# Side-chain swaps in a minibinder against Helicobacter RsfS

The target was the ribosomal silencing factor RsfS from Helicobacter.

Target sequence: MQNNRQEIIHFIQQLLEDKKGENIEIFDLKDTDYFVDYVMIATAFVDKHALALLDTLKKELKQKGESFFNIDDENPDWIVADLGDIIVHIFTENQRKKFNLEEFLSKIAMQQRLES

Starting minibinder: SPSERAKTEMTNALLRTEKFIGKLHNMIKAAKAEGKEEHKILIELLYNLLKVIRVQIEKLYKYVESDSVYTPGMKKILKGMANELLDIMNAIL

Folding the sequences together gives this model.
Amino acid sequence: MQNNRQEIIHFIQQLLEDKKGENIEIFDLKDTDYFVDYVMIATAFVDKHALALLDTLKKELKQKGESFFNIDDENPDWIVADLGDIIVHIFTENQRKKFNLEEFLSKIAMQQRLES
Amino acid sequence: SPSERAKTEMTNALLRTEKFIGKLHNMIKAAKAEGKEEHKILIELLYNLLKVIRVQIEKLYKYVESDSVYTPGMKKILKGMANELLDIMNAIL
């Protein structure tokens, strides 16, 4: 079962790359105090591209037997697709730079290593 | 047994999430006290993470309420987390 989650993460990465998602980062947060096991972050060129990336994920993950716990696409410049244990963030470039989620997650991961 | 392990894993995940909510709350309080522009952006980031957590907690509570195999302790933890989230998010407004 844990190997299945790594396979799903790899599959999501390939889908995003195939559809020209940029700067894809993957965070393994299982040994941290973050609330989910995995976070993936990708950049879309524009709102329409972000929605297209999301649509691809929805179609292909359904075929793999995955369902989303929730999707927040109210503002397509920052989409949050929640699989429960994996959260995929799709940002436009400006929103990604603004919030700098990867820096936040890196600090969470680094802090846990120092405390161990 | 697989059922016992699943219950333990879910309880550990809930407690981890509860601890993280507290961490976010403290970070938001500190950021609001300073009032800088970059701290407003951090507050917005943390608020959006709290929104994700809130949806997870609400859906898990409904699942637990639907008579699945779980403990009364899980219900109490989920209800406490939901109340804490409500308090934090209202305080940001």

All structures and outcomes here were computed rather than measured, with each swap judged by how a structure prediction model rated the interface.

## Around target Phe104 and the Asp33–Asp37 loop

The first candidate changed leucine 49 to glycine in the binder's second helix, and it was expected to be a far weaker binder than the start. Leu49 had rested against target Phe104, and without it the model could not place the binder reliably. Glycine removes a hydrophobic side chain and also loosens a helix, so either effect could have contributed.

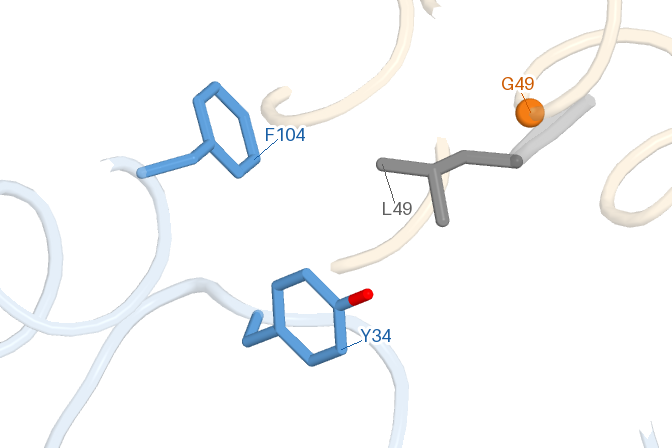
Leucine 49 to glycine, overlaid on the earlier pose, with the old side chain gray, the new residue orange and target Tyr34 and Phe104 blue. Throughout, dashed lines are the polar contacts of just the one model drawn; the description keeps to bonds found in a majority of the models.

Swapping arginine 16 to methionine, in the first helix, came out far behind in the prediction. Arg16 had lain against target Asp33, hydrogen-bonded to the backbone of Tyr34 and formed a salt bridge with Asp37. Methionine has much of the reach but neither the charge nor the hydrogen-bond donors, which may be why no convincing complex emerged.

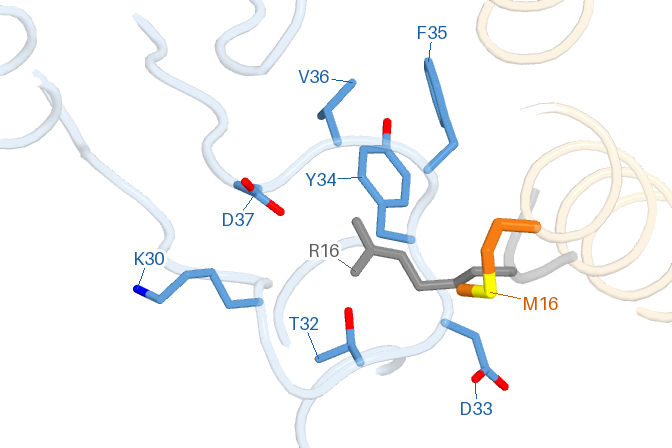
Arginine 16 to methionine, beside target Lys30 and the loop from Thr32 to Asp37.

A double swap in the same helix, phenylalanine 20 to leucine and lysine 23 to tyrosine, also fell far behind in the prediction. Phe20 had sat among target Asp33, Tyr34, Phe35, Phe104 and Ile108, while Lys23 paired with Asp33 and hydrogen-bonded to Gln111. The variant's placement was uncertain, and the cost of losing the ring could not be separated from that of losing the charge.

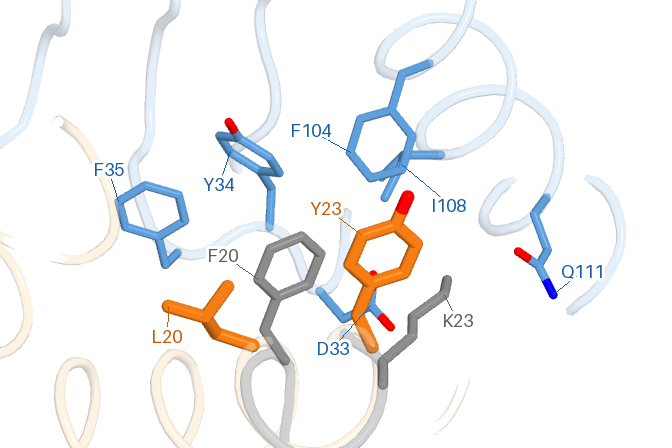
Phenylalanine 20 to leucine and lysine 23 to tyrosine, overlaid on the earlier pose near target Asp33, Phe35, Phe104 and Gln111.

## Target Phe69, Asp82 and the Phe35 loop

In the second helix, glutamine 56 to phenylalanine with lysine 59 to methionine was expected to give a weaker binder. Gln56 had touched target Phe35 and hydrogen-bonded to Asp82 and the backbone of Gly84, whereas phenylalanine only grazed Phe69. Met59 stayed against target Phe69 but lacked lysine's hydrogen bond to its backbone. Binder Leu60 also left Phe69, and a new salt bridge from binder Lys19 to target Asp33 evidently did not compensate.

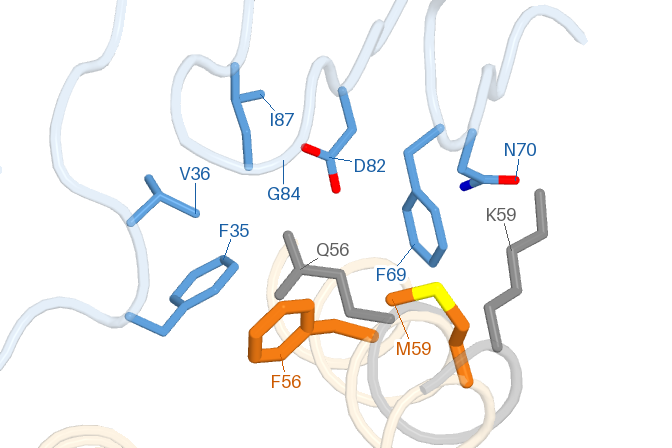
Glutamine 56 to phenylalanine and lysine 59 to methionine, with target Phe35, Phe69, Asp82 and Gly84.

Lysine 59 to tyrosine came out about level with the start in the prediction. Tyrosine still leaned on target Phe69 but made no hydrogen bond to its backbone, suggesting that this bond was dispensable.

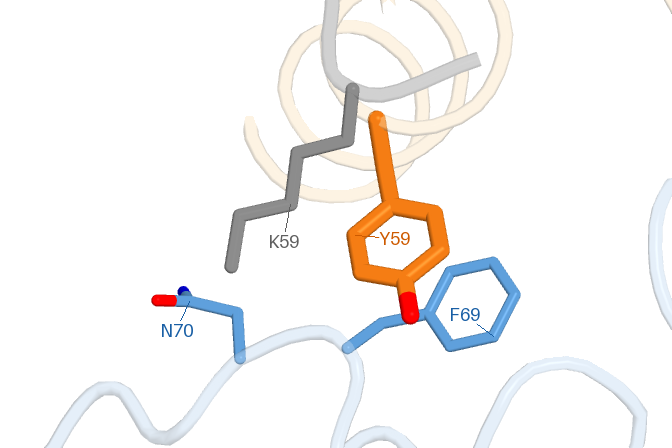
Lysine 59 to tyrosine, next to target Phe69 and Asn70.

Changing glutamine 56 to methionine likewise left the predicted binding about the same. Methionine gave up the hydrogen bonds to target Asp82 and Gly84, kept contact with Phe35 and reached Phe69. A flexible nonpolar chain against those rings may have repaid the lost polar contacts.

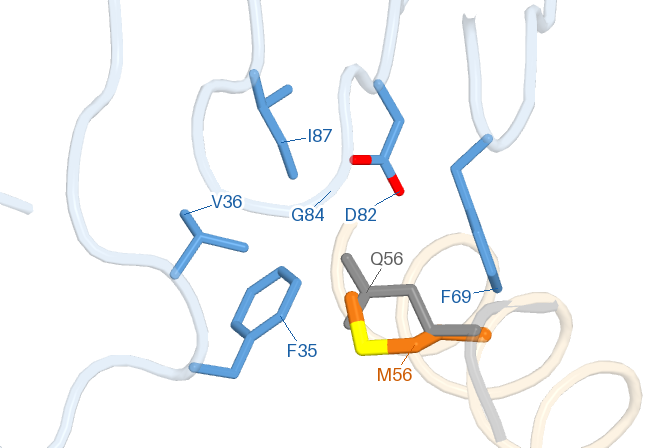
Glutamine 56 to methionine, among target Phe35, Phe69, Asp82 and Gly84.

With arginine 16 to glutamine, the candidate was expected to be a much weaker binder, so the start remained the running best. No dependable pose was found. Glutamine can donate hydrogen bonds, but it is shorter and neutral, and probably could not reproduce arginine's hold on target Asp37 and the Tyr34 backbone.

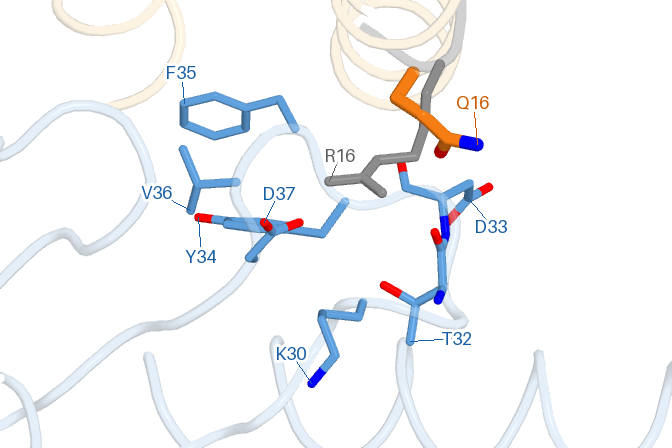
Arginine 16 to glutamine, overlaid on the earlier pose beside target Asp33, Tyr34 and Asp37.

Glutamine 56 to histidine, combined with lysine 59 to glycine, came out ahead in the prediction and became the running best. His56 kept a hydrogen bond to target Asp82 while fitting against Phe35, Phe69 and Gly84, and Gly59 hardly reached Phe69. Nearby, binder Leu49 picked up target Leu101, and binder Val52 moved from target Phe35 to Val80. A ring that can also hydrogen-bond plausibly suited this partly aromatic, partly acidic site, but neither swap was tested alone, so the credit belonged to the pair.

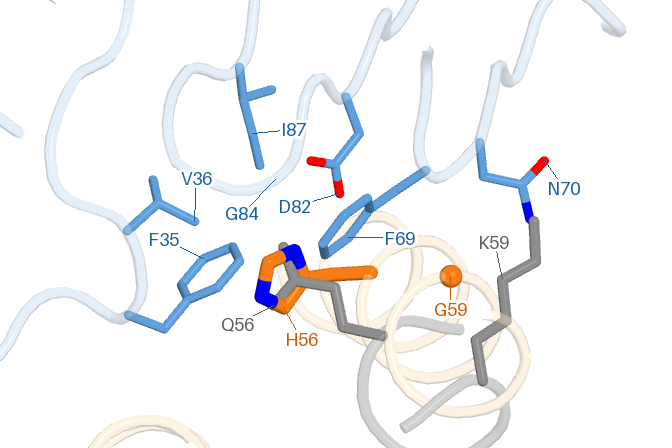
Glutamine 56 to histidine and lysine 59 to glycine, with target Phe35, Phe69, Asp82 and Gly84.

On that background, arginine 16 to glutamate came out behind in the prediction. Arg16 had been hydrogen-bonding to the backbone of target Leu29, Tyr34 and Val36 as well as pairing with Asp37; glutamate merely brushed Phe35. A carboxylate is a poor partner for backbone carbonyls or an aspartate. The loss was smaller than with methionine or glutamine, though those had been tried in a different design.

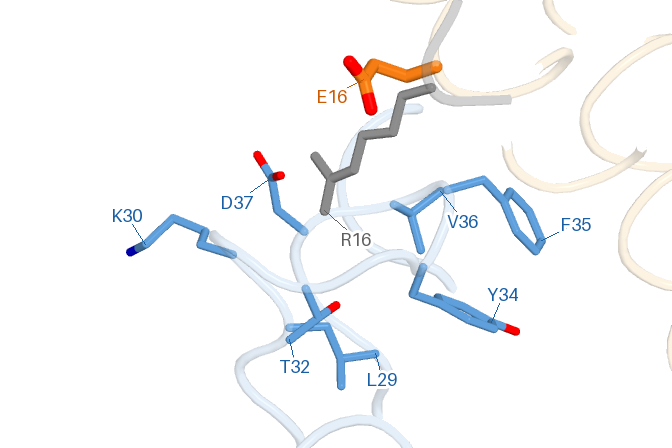
Arginine 16 to glutamate, with target Leu29, Tyr34, Phe35, Val36 and Asp37.

## The rim near target Phe69, Lys98 and Gln111

Lysine 62 to arginine, late in the second helix, made no real difference to the prediction and was not kept. Lys62 had no settled partner, whereas arginine hydrogen-bonded to the backbone of target Phe69, and binder Tyr63 came against the same residue. As at binder position 59, a bond to this backbone seemed to be worth little.

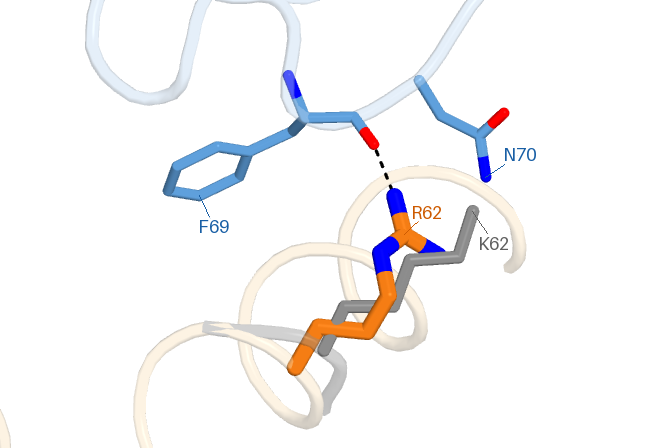
Lysine 62 to arginine, near target Phe69 and Asn70.

The candidate carrying leucine 24 to phenylalanine, in the first helix, was expected to be a weaker binder. Leu24 had only skimmed target Phe104, and the larger ring found no lasting contact with the target. So small a change in contacts did not explain the result.

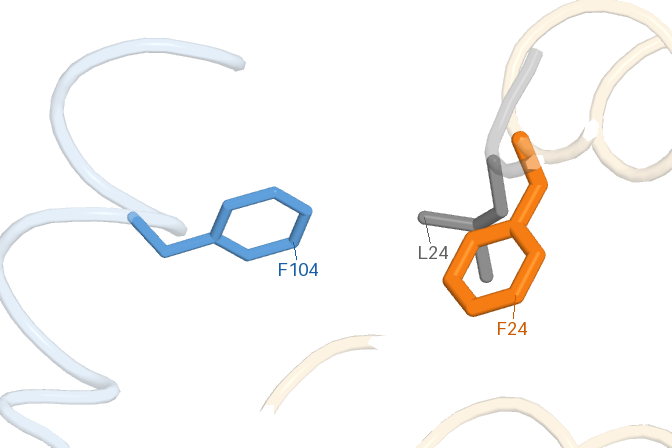
Leucine 24 to phenylalanine, with target Phe104.

Reversing a charge in the second helix, glutamate 44 to arginine, came out roughly even in the prediction and was set aside. Glu44 had formed a salt bridge with target Lys98 and touched Phe99, and arginine held on to neither. Other contacts came and went across the interface, but the salt bridge appeared to be expendable.

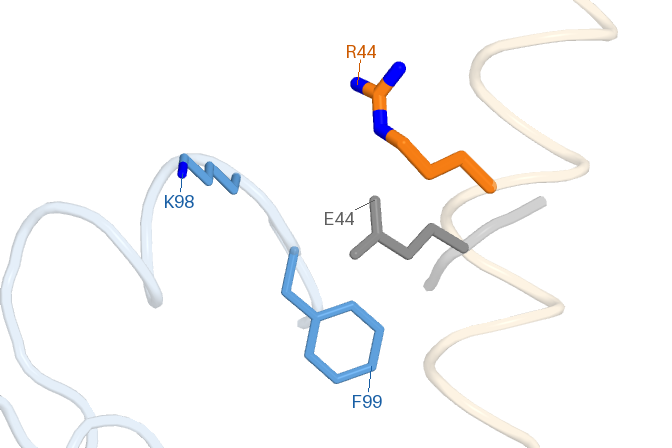
Glutamate 44 to arginine, with target Lys98 and Phe99.

Lysine 23 to arginine, in the first helix, was expected to make a stronger binder, and it joined the running best. Arg23 preserved lysine's contact and salt bridge with target Asp33 and added a hydrogen bond to Gln111, which lysine had made in the starting design but no longer did. The broad guanidinium group may have spanned these partners more easily. Farther off, binder Tyr63 settled against target Phe69.

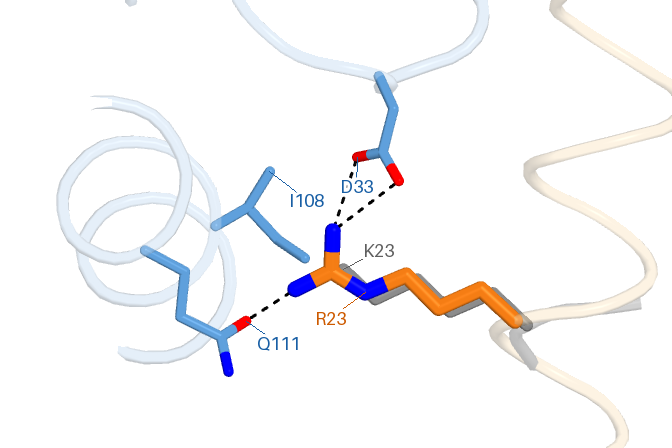
Lysine 23 to arginine, with target Asp33, Ile108 and Gln111.

## Along the binder's second helix

Isoleucine 41 to leucine came out behind the new running best in the prediction. Ile41 had contacted both target Lys98 and Phe99, while leucine retained only Lys98, and a new hydrogen bond from binder Glu58 to target Asn70 did not make up the difference. Isoleucine's branching may have fitted this spot better, although the contacts alone could not establish that.

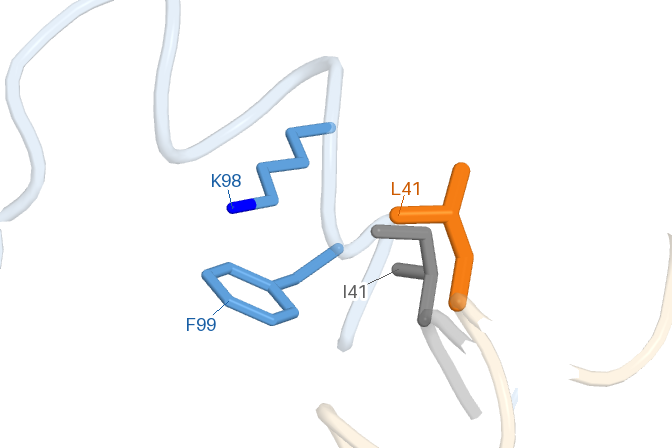
Isoleucine 41 to leucine, beside target Lys98 and Phe99.

Shortening glutamate 44 to aspartate left the prediction essentially unchanged, and glutamate stayed. Aspartate maintained both the salt bridge to target Lys98 and the contact with Phe99, in keeping with a position that had already tolerated a charge reversal.

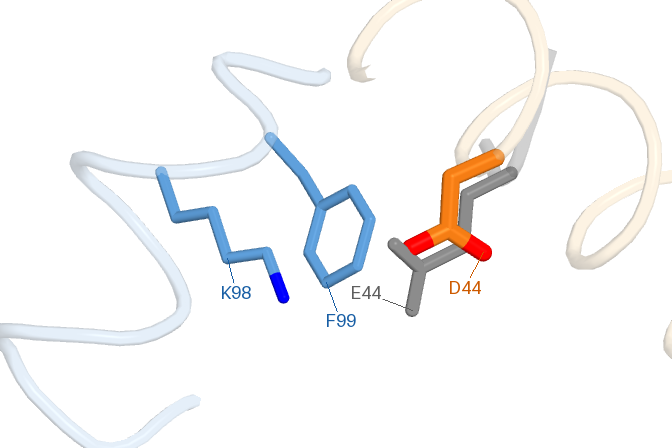
Glutamate 44 to aspartate, beside target Lys98 and Phe99.

After the swap of leucine 49 to isoleucine, the design was expected to be a weaker binder. Leu49 had reached both target Leu101 and Phe104, but isoleucine reached only Phe104, and binder Tyr63 lost target Phe69. Together with the glycine result, this suggested that the hydrophobic patch needed leucine's shape as well as its bulk.

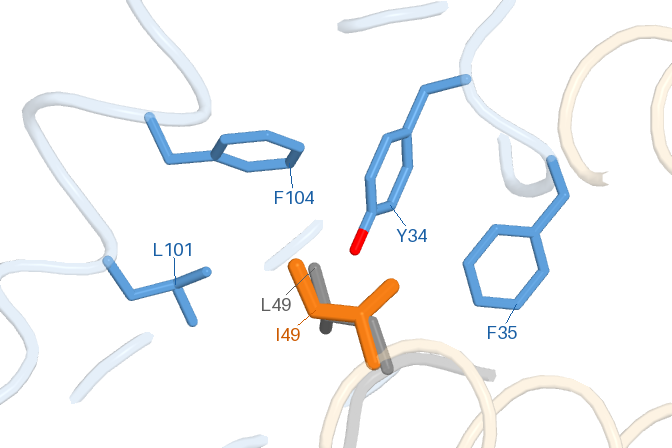
Leucine 49 to isoleucine, among target Tyr34, Phe35, Leu101 and Phe104.

Asparagine 48 to proline landed far behind in the prediction. Locally little seemed amiss, since proline kept asparagine's contact with target Trp78 and added Phe99. On the binder's first helix, however, Phe20, Arg23 and Met27 lost their respective contacts with target Ile108, Gln111 and Phe104. Proline lacks the backbone amide hydrogen that a helix relies on, so it probably distorted the second helix and shifted how both met the target.

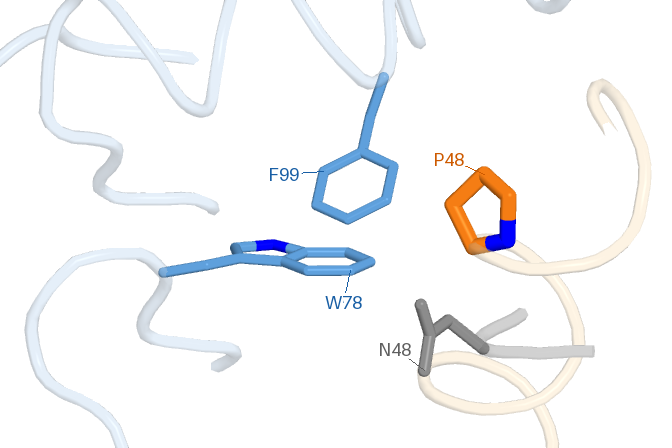
Asparagine 48 to proline, with target Trp78 and Phe99.

Tyrosine 63 to histidine came out ahead in the prediction and was carried forward. Both rings lay against target Phe69, so the local contact did not explain the gain. Elsewhere, binder Arg16 gained target Phe35, binder Val52 gained target His89, and binder Val55 made a backbone hydrogen bond to target Asn70, perhaps reflecting a small reseating. Binder His56 left target Phe69 and binder Ile41 left target Phe99, which argued against the latter contact being essential.

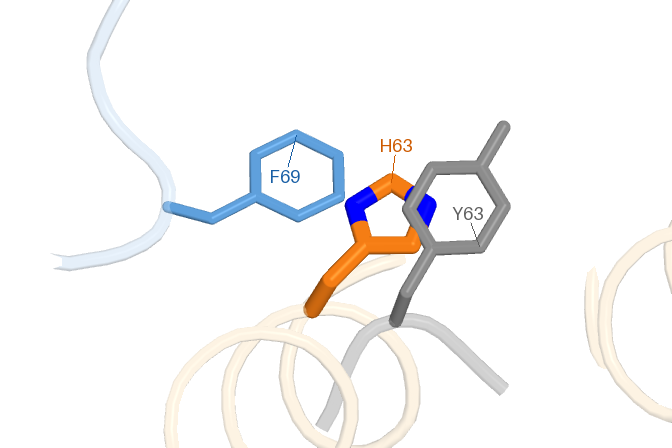
Tyrosine 63 to histidine, with target Phe69.

Glutamate 44 to histidine finished about even with the running best in the prediction and was not adopted. Histidine remained against target Phe99 without the salt bridge to Lys98, again implying that this charge pair contributed little.

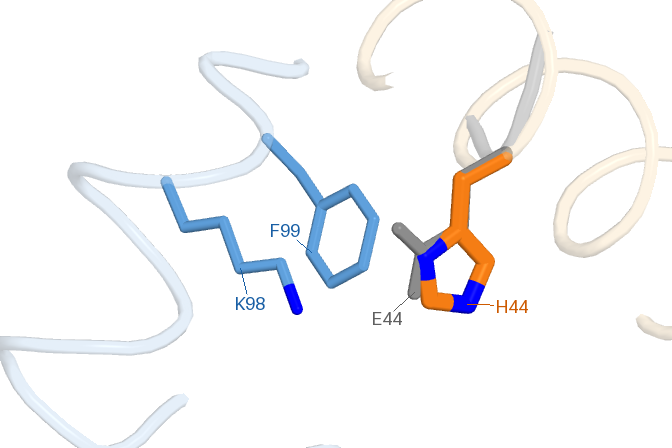
Glutamate 44 to histidine, near target Lys98 and Phe99.

## The whole interface

The best design overall carried lysine 23 to arginine, glutamine 56 to histidine, lysine 59 to glycine and tyrosine 63 to histidine. It was expected to be a far stronger binder than the start, and its interface was modelled with confidence.

Final sequence: SPSERAKTEMTNALLRTEKFIGRLHNMIKAAKAEGKEEHKILIELLYNLLKVIRVHIEGLYKHVESDSVYTPGMKKILKGMANELLDIMNAIL

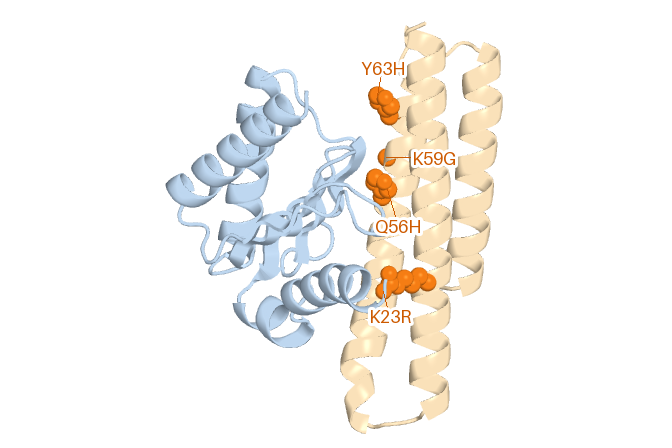
The final complex, with the target pale blue, the binder pale orange and the side chains that differ from the start as orange spheres.

On the binder's first helix, the predictions favored arginines facing the target's acidic loop. Arg16 engaged target Asp37 and the nearby backbone, and every replacement tried fell behind, while Arg23 outdid lysine opposite target Asp33. Between them, Phe20 lay against target Tyr34, Phe35 and Ile108 and looked worth keeping, although it was only changed as part of a pair.

On the second helix, they favored hydrophobic side chains of a particular shape: leucine at 49 against target Leu101 and Phe104, and isoleucine at 41 beside target Lys98. Histidine was preferred at 63, against target Phe69, and also at 56, between target Phe35 and Asp82, at least when accompanied by glycine at 59. Position 44 accepted varied chemistry, and arginine at 62 brought no predicted benefit.

The changes to avoid, according to the predictions, were removing the arginine at 16, trimming or rebranching the leucine at 49, placing phenylalanine at 24, combining phenylalanine at 56 with methionine at 59, and putting proline into the middle of the second helix.